The target is a bacterial tRNA-binding domain-containing protein.

Target sequence: MTTITYEEFERVNLRSGTIVKVEEFPRAKKPAFKVWADFGPEIGVLQTSAQVTVHYTPQFLIGRQIVGCVNLGEKNIAGFTSQFLLVGFADESGAICLITVDPKVPNGQKMH

Starting minibinder sequence: VLSRRERAEEFELFFEVLRQYKEAGYSMEYINKLLDVFASDLDDEEEAEEFRRALLARLYRRR

The predicted pose of the binder on its target:
């Protein structure tokens, strides 16, 4: 297992955010949602596409506090610009399970 | 595209998110920015402004 430095860890800009909007994404090649998350006043609201349709509905996602990586640059996926990575873990079936913060924290807090 | 029922459900979920933001001390100016994100689907500027006005009135109403 390769060791990284603390400086290398700090360069990965992981932030707390709250999902404020979710839309279906029928043009995506794999099942996905369009997700907007508020990462606080400094960063603002960012959008992404996320393959989180197995365990989640828009109803369960809206209002959820999540973790996003905000410094990977933008990517265009099926005509939709993704601005952050919504992070999670694959379960036994390969479906994504999201990370949340408990207790809740202010949006935009950097992971350290 | 969402049905009327699905849109009404998303509206109520979004309103509850904004209610929690207000309780946490977020400014009306910040809440307006979130409203812009949610209202981005509305093509009609007058409809979007009515939506914003109605939701802010509901959020900040006084007895």
């Amino acid at each position: 297992m390769t060791t990284i430095t603390y400086e290398e860890f700090e360069r990965v800009n992981l932030r707390s955010g709250t999902i404020v909007k979710v839309e279906e994404f029928p043009r995506a090649k794999k099942p996905a949602f369009k997700v907007w998350a508020d990462f606080g006043p400094e960063i603002g609201v960012l959008q992404t596409s996320a393959q989180v349709t197995v365990h989640y509905t828009p109803q369960f996602l809206i209002g959820r506090q999540i973790v996003g990586c905000v410094n990977l640059g933008e990517k265009n996926i099926a005509g939709f610009t993704s601005q952050f990575l919504l992070v999670g873990f694959a379960d036994e079936s390969g479906a994504i399970c999201l990370i949340t913060v408990d207790p809740k924290v202010p949006n935009g807090q950097k992971m350290h | 595209v969402l049905s009327r029922r699905e849109r009404a459900e998303e509206f109520e979920l979004f309103f509850e998110v904004l209610r929690q933001y207000k309780e946490a001390g977020y400014s009306m100016e910040y809440i307006n920015k979130l409203l812009d994100v949610f209202a981005s689907d509305l093509d009609d500027e007058e409809e979007a402004e009515e939506f914003r006005r109605a939701l802010l009135a509901r959020l900040y109403r006084r007895r």

Every structure and every effect on binding described here is a computer prediction, not a measurement.

What does Y21R do in the binder's first helix?

Prediction: The design scores below the starting sequence, which remains the parent. Y21 rests against target D38 and hydrogen-bonds to both D38 and N107. Arginine could in principle pair with the aspartate, but no reliable binding pose emerges.

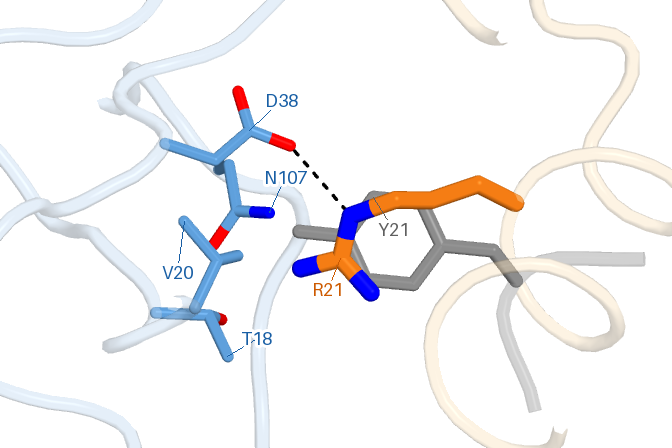
Y21R, with the old side chain in gray, the new one in orange, and target T18, V20, D38 and N107 in blue. Here and below, any dashes link polar atoms that lie close in one sampled model; a bond that most other predictions lack is treated as absent in the text.

What if F14Y adds a hydroxyl to a ring in the same helix?

Prediction: Predicted affinity rises, and this design becomes the parent sequence. F14 only grazes target V20 and I62, whereas Y14 packs against target K21. Binder V37 also gains contact with that lysine, while binder L34 loses its packing on target D38. Better packing around the lysine may explain the gain.

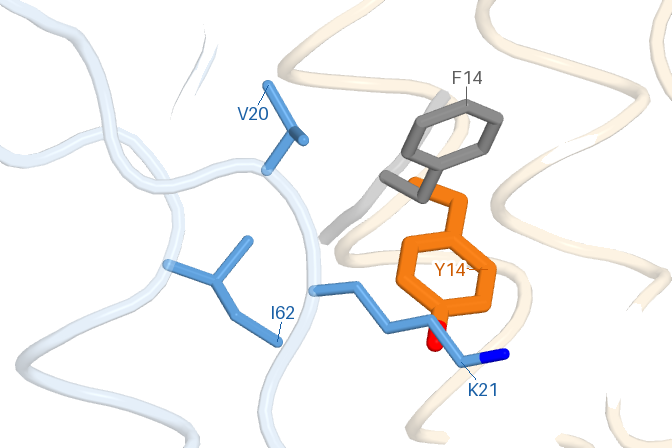
F14Y beside target V20, K21 and I62.

How does Y21R fare with Y14 in place?

Prediction: It is far inferior by the score. The tyrosine's hydrogen bonds to target D38 and N107 are given up, and again the binder cannot be placed with confidence. A positive charge seems a poor substitute for the ring and its hydroxyl.

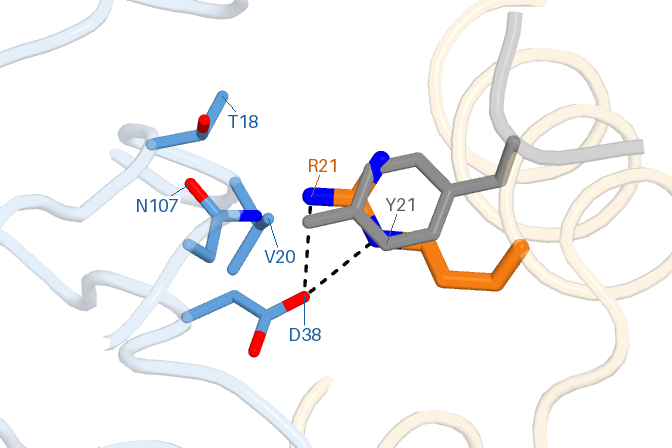
Y21R with target T18, V20, D38 and N107.

What happens with L34F, in the binder's second helix?

Prediction: Predicted affinity falls sharply. L34 lightly brushes target V20, D38 and V45, and with phenylalanine the pose becomes uncertain. There may be too little room here for a rigid ring.

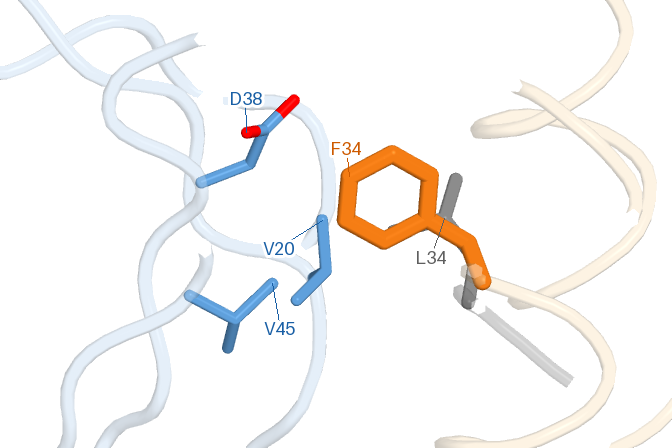
L34F near target V20, D38 and V45.

What comes of lengthening a first-helix side chain with V17M?

Prediction: This design is expected to be a weaker binder. V17 skims target V20, I62 and G63, while methionine packs against V20 and G63, and binder Y14 and L34 gain contacts too. However, binder L13 loses its packing on target I62, as does binder V37 on target K21. The longer chain may improve its own fit at a cost elsewhere.

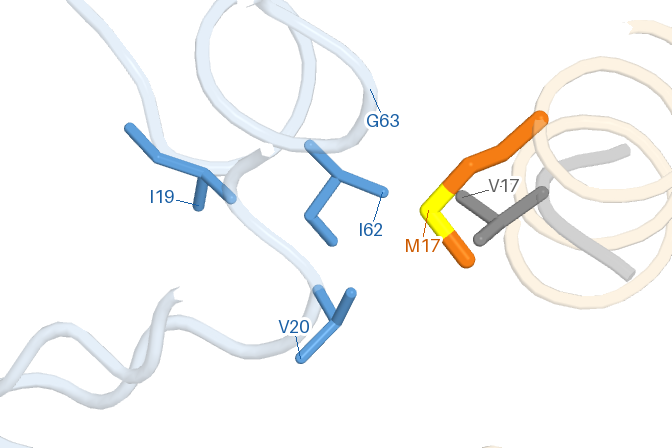
V17M among target I19, V20, I62 and G63.

How does the second helix respond to Y30P?

Prediction: The design scores below the parent sequence. Y30 lies against target D38 and P41, hydrogen-bonding to D38 and the backbone of G40. Proline keeps none of this and may also distort the helix. The binder shifts, making some new contacts but losing others, including the hydrogen bonds from its Y21 to target N107 and from its V37 to target K21.

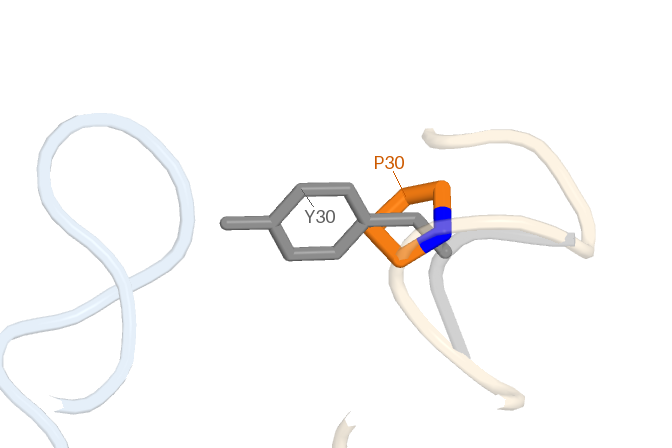
Y30P, with the old binder overlaid on the new pose and no target residue close enough to draw.

Does V1G, at the binder's N-terminus, make a difference?

Prediction: Predicted affinity is about the same, and the parent sequence stays. Neither residue makes lasting contact with the target from this loop position.

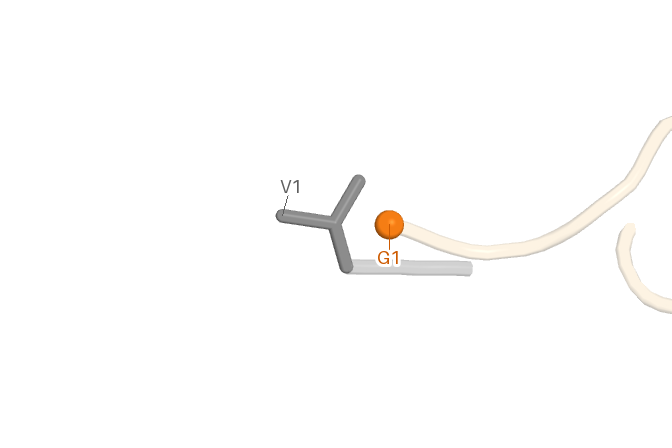
V1G, with no target residue near enough to show.

What if F38Q puts an amide in place of a second-helix ring?

Prediction: Predicted affinity is far higher, and the mutation joins F14Y in the parent sequence. F38 packs against target V20, whereas glutamine hydrogen-bonds to that residue's backbone. Binder Y14 now packs on target I62, and binder V17 on I62 and G63, although binder Y30 loses its bond to target G40. The amide probably satisfies an exposed backbone group on the target strand, and removing the ring may let the first helix settle closer.

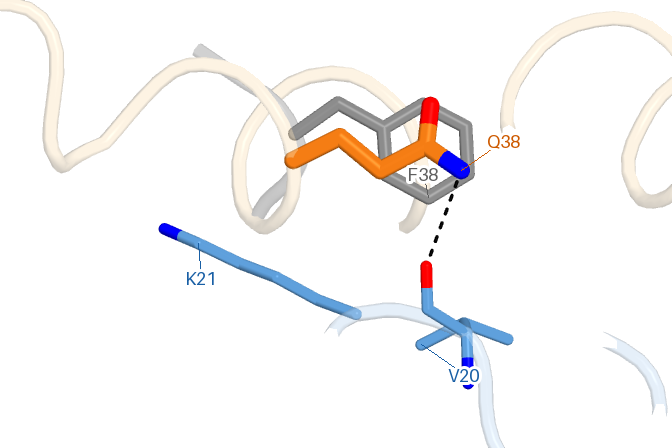
F38Q next to target V20 and K21.

What is the effect of S3T in the binder's opening loop?

Prediction: The design scores roughly level with the parent sequence and is not kept. Threonine adds a methyl group, but like serine it forms no steady contact with the target.

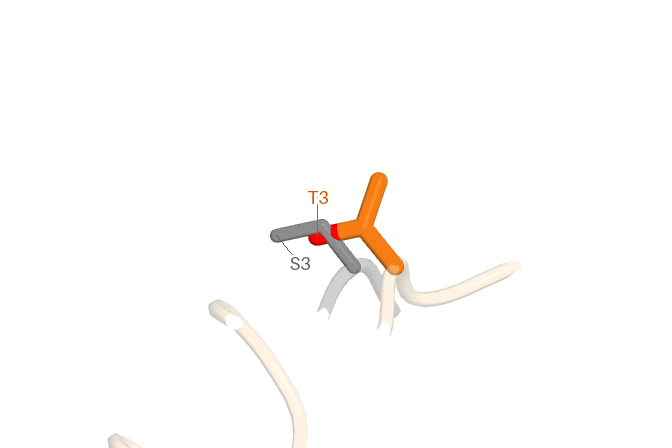
S3T, with no target residue within drawing range.

What does the larger ring of Y30W do in the second helix?

Prediction: Predicted affinity falls. Tryptophan keeps a hydrogen bond to target D38 and the packing on D38 and P41, and adds packing on G40. Elsewhere, binder L34 gains contact with target V20, while binder D41 stops packing against target K21. These contacts do not clearly explain the decline.

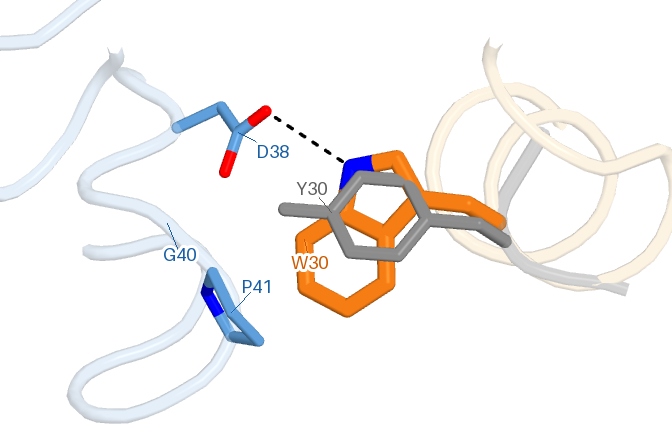
Y30W against target D38, G40 and P41.

How does V17P affect the design?

Prediction: It is inferior by the score. In the parent sequence V17 now sits against target I62 and G63, while proline reaches only I62. Proline also lacks the backbone NH used in helical hydrogen bonding, so it may unsettle the first helix.

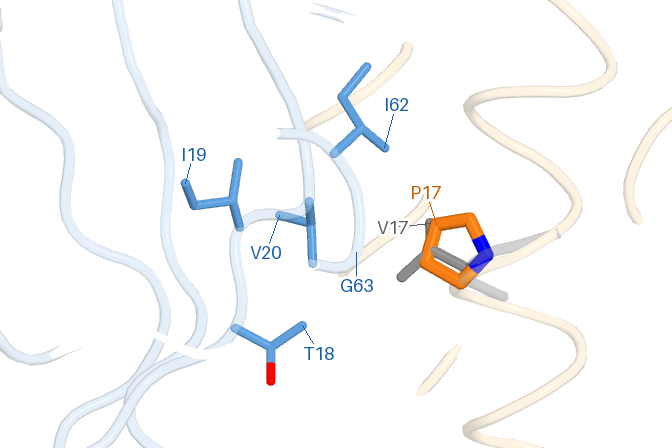
V17P with target T18, I19, V20, I62 and G63.

What follows from D41W, in the loop after the binder's second helix?

Prediction: The design is expected to be a much weaker binder. D41 forms a salt bridge with target K21, though it also lies near the like charge of target E23. Tryptophan still packs against both but carries no charge. The salt bridge appears to be worth more than relief from the repulsion.

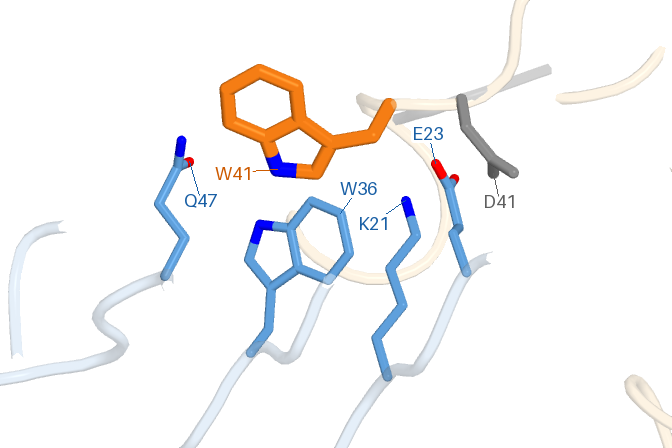
D41W near target K21, E23, W36 and Q47.

What about L35I, a swap of isomers in the second helix?

Prediction: The design scores above the parent sequence and takes its place. Neither residue touches the target consistently. Binder Q38 gains a backbone hydrogen bond to target K21, while binder D41 loses its packing on that lysine. The benefit is presumably indirect, perhaps through a change in how the helix sits.

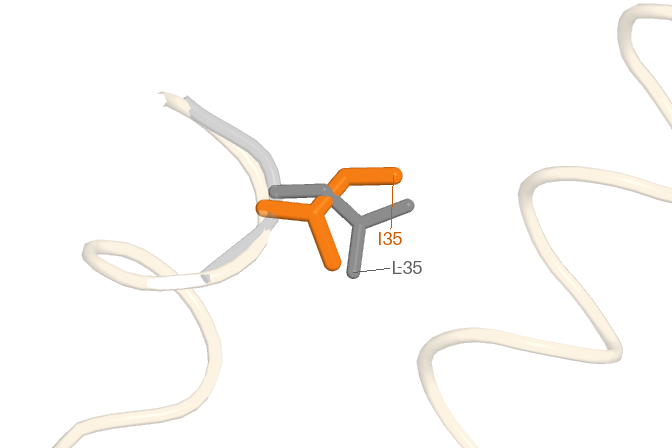
L35I, with no target residue close enough to appear.

What does Y21R do in a parent sequence carrying F14Y/L35I/F38Q?

Prediction: Predicted affinity is far lower. Here Y21 packs against target V20 as well as D38, and still hydrogen-bonds to D38 and N107. Arginine yields no dependable pose, suggesting that the binder continues to rely on this tyrosine as an anchor.

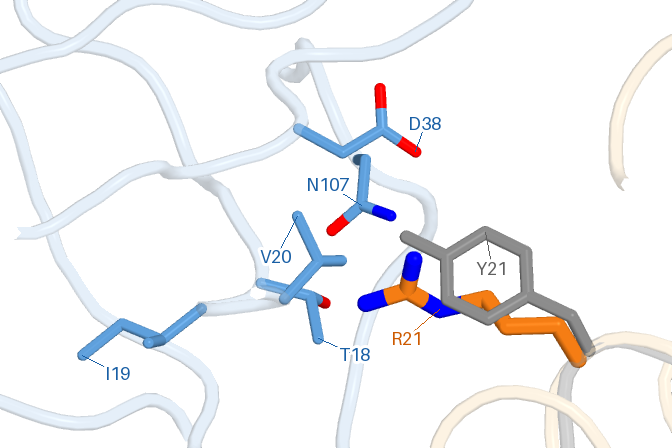
Y21R overlaid on the earlier design's pose, with target T18, I19, V20, D38 and N107.

What happens when Y30D places an acid in the second helix?

Prediction: The design scores far below the parent sequence. Aspartate loses the tyrosine's hydrogen bond to target D38 and its packing on D38 and P41, and binder L34 also comes away from D38. The new side chain is probably too short, and its charge may repel the target's aspartate.

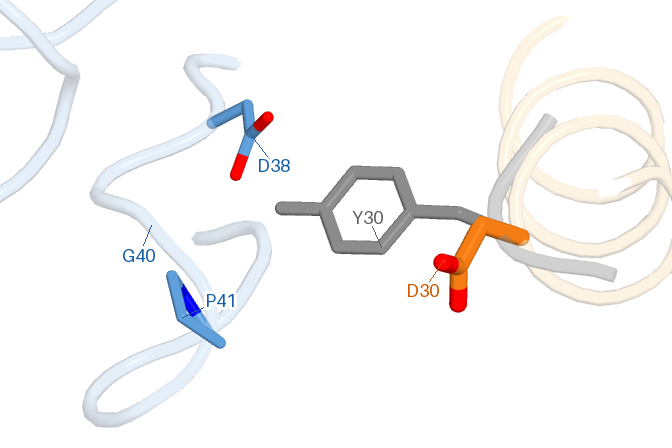
Y30D beside target D38, G40 and P41.

What does reversing a first-helix charge with E16R do?

Prediction: Predicted affinity is essentially unchanged, so the mutation is not carried forward. E16 has no stable target contact, whereas arginine hydrogen-bonds to the backbone of target Q59 and I62. Binder Q20 also bonds to the backbone of target G63, and binder V17 packs on target V20. The contacts leave the lack of gain unexplained.

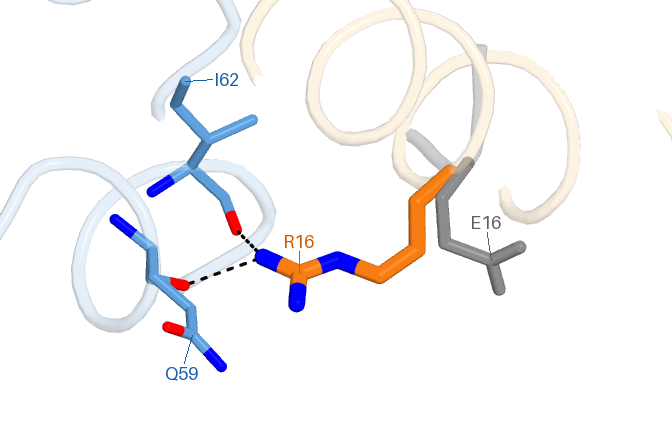
E16R with target Q59 and I62.

The best design overall carries F14Y/L35I/F38Q. It is far superior to the starting sequence by the score, and its interface is predicted with confidence.

Final sequence: VLSRRERAEEFELYFEVLRQYKEAGYSMEYINKLIDVQASDLDDEEEAEEFRRALLARLYRRR

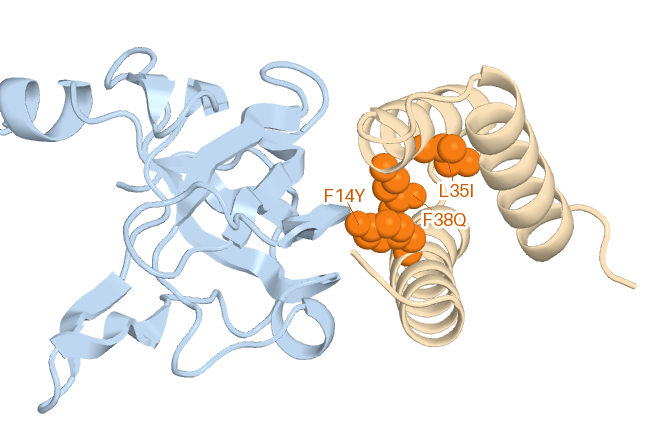
The final complex, with the target in pale blue, the binder in pale orange and the side chains of F14Y/L35I/F38Q as orange spheres.

The predictions favor tyrosines at binder positions 21 and 30, where each both packs against and hydrogen-bonds to target D38. Along the target strand from V20 to E23, they favor side chains with polar groups: glutamine at binder position 38 for the V20 backbone, and tyrosine at 14, which in the final design bonds to the V22 backbone. Target K21 is met by binder S40, the backbone at V37 and Q38, and a negative charge at position 41.

Modest aliphatic side chains supply the remaining packing: binder L13 and V17 around target I62, L34 on target V20 and D38, and V37 on target W36 and V45. Isoleucine is preferred to leucine at binder position 35, away from direct contact. In the binder, the predictions argue against arginine at 21; proline, aspartate or tryptophan at 30; methionine or proline at 17; phenylalanine at 34; and trading the salt bridge at 41 for a bulky ring.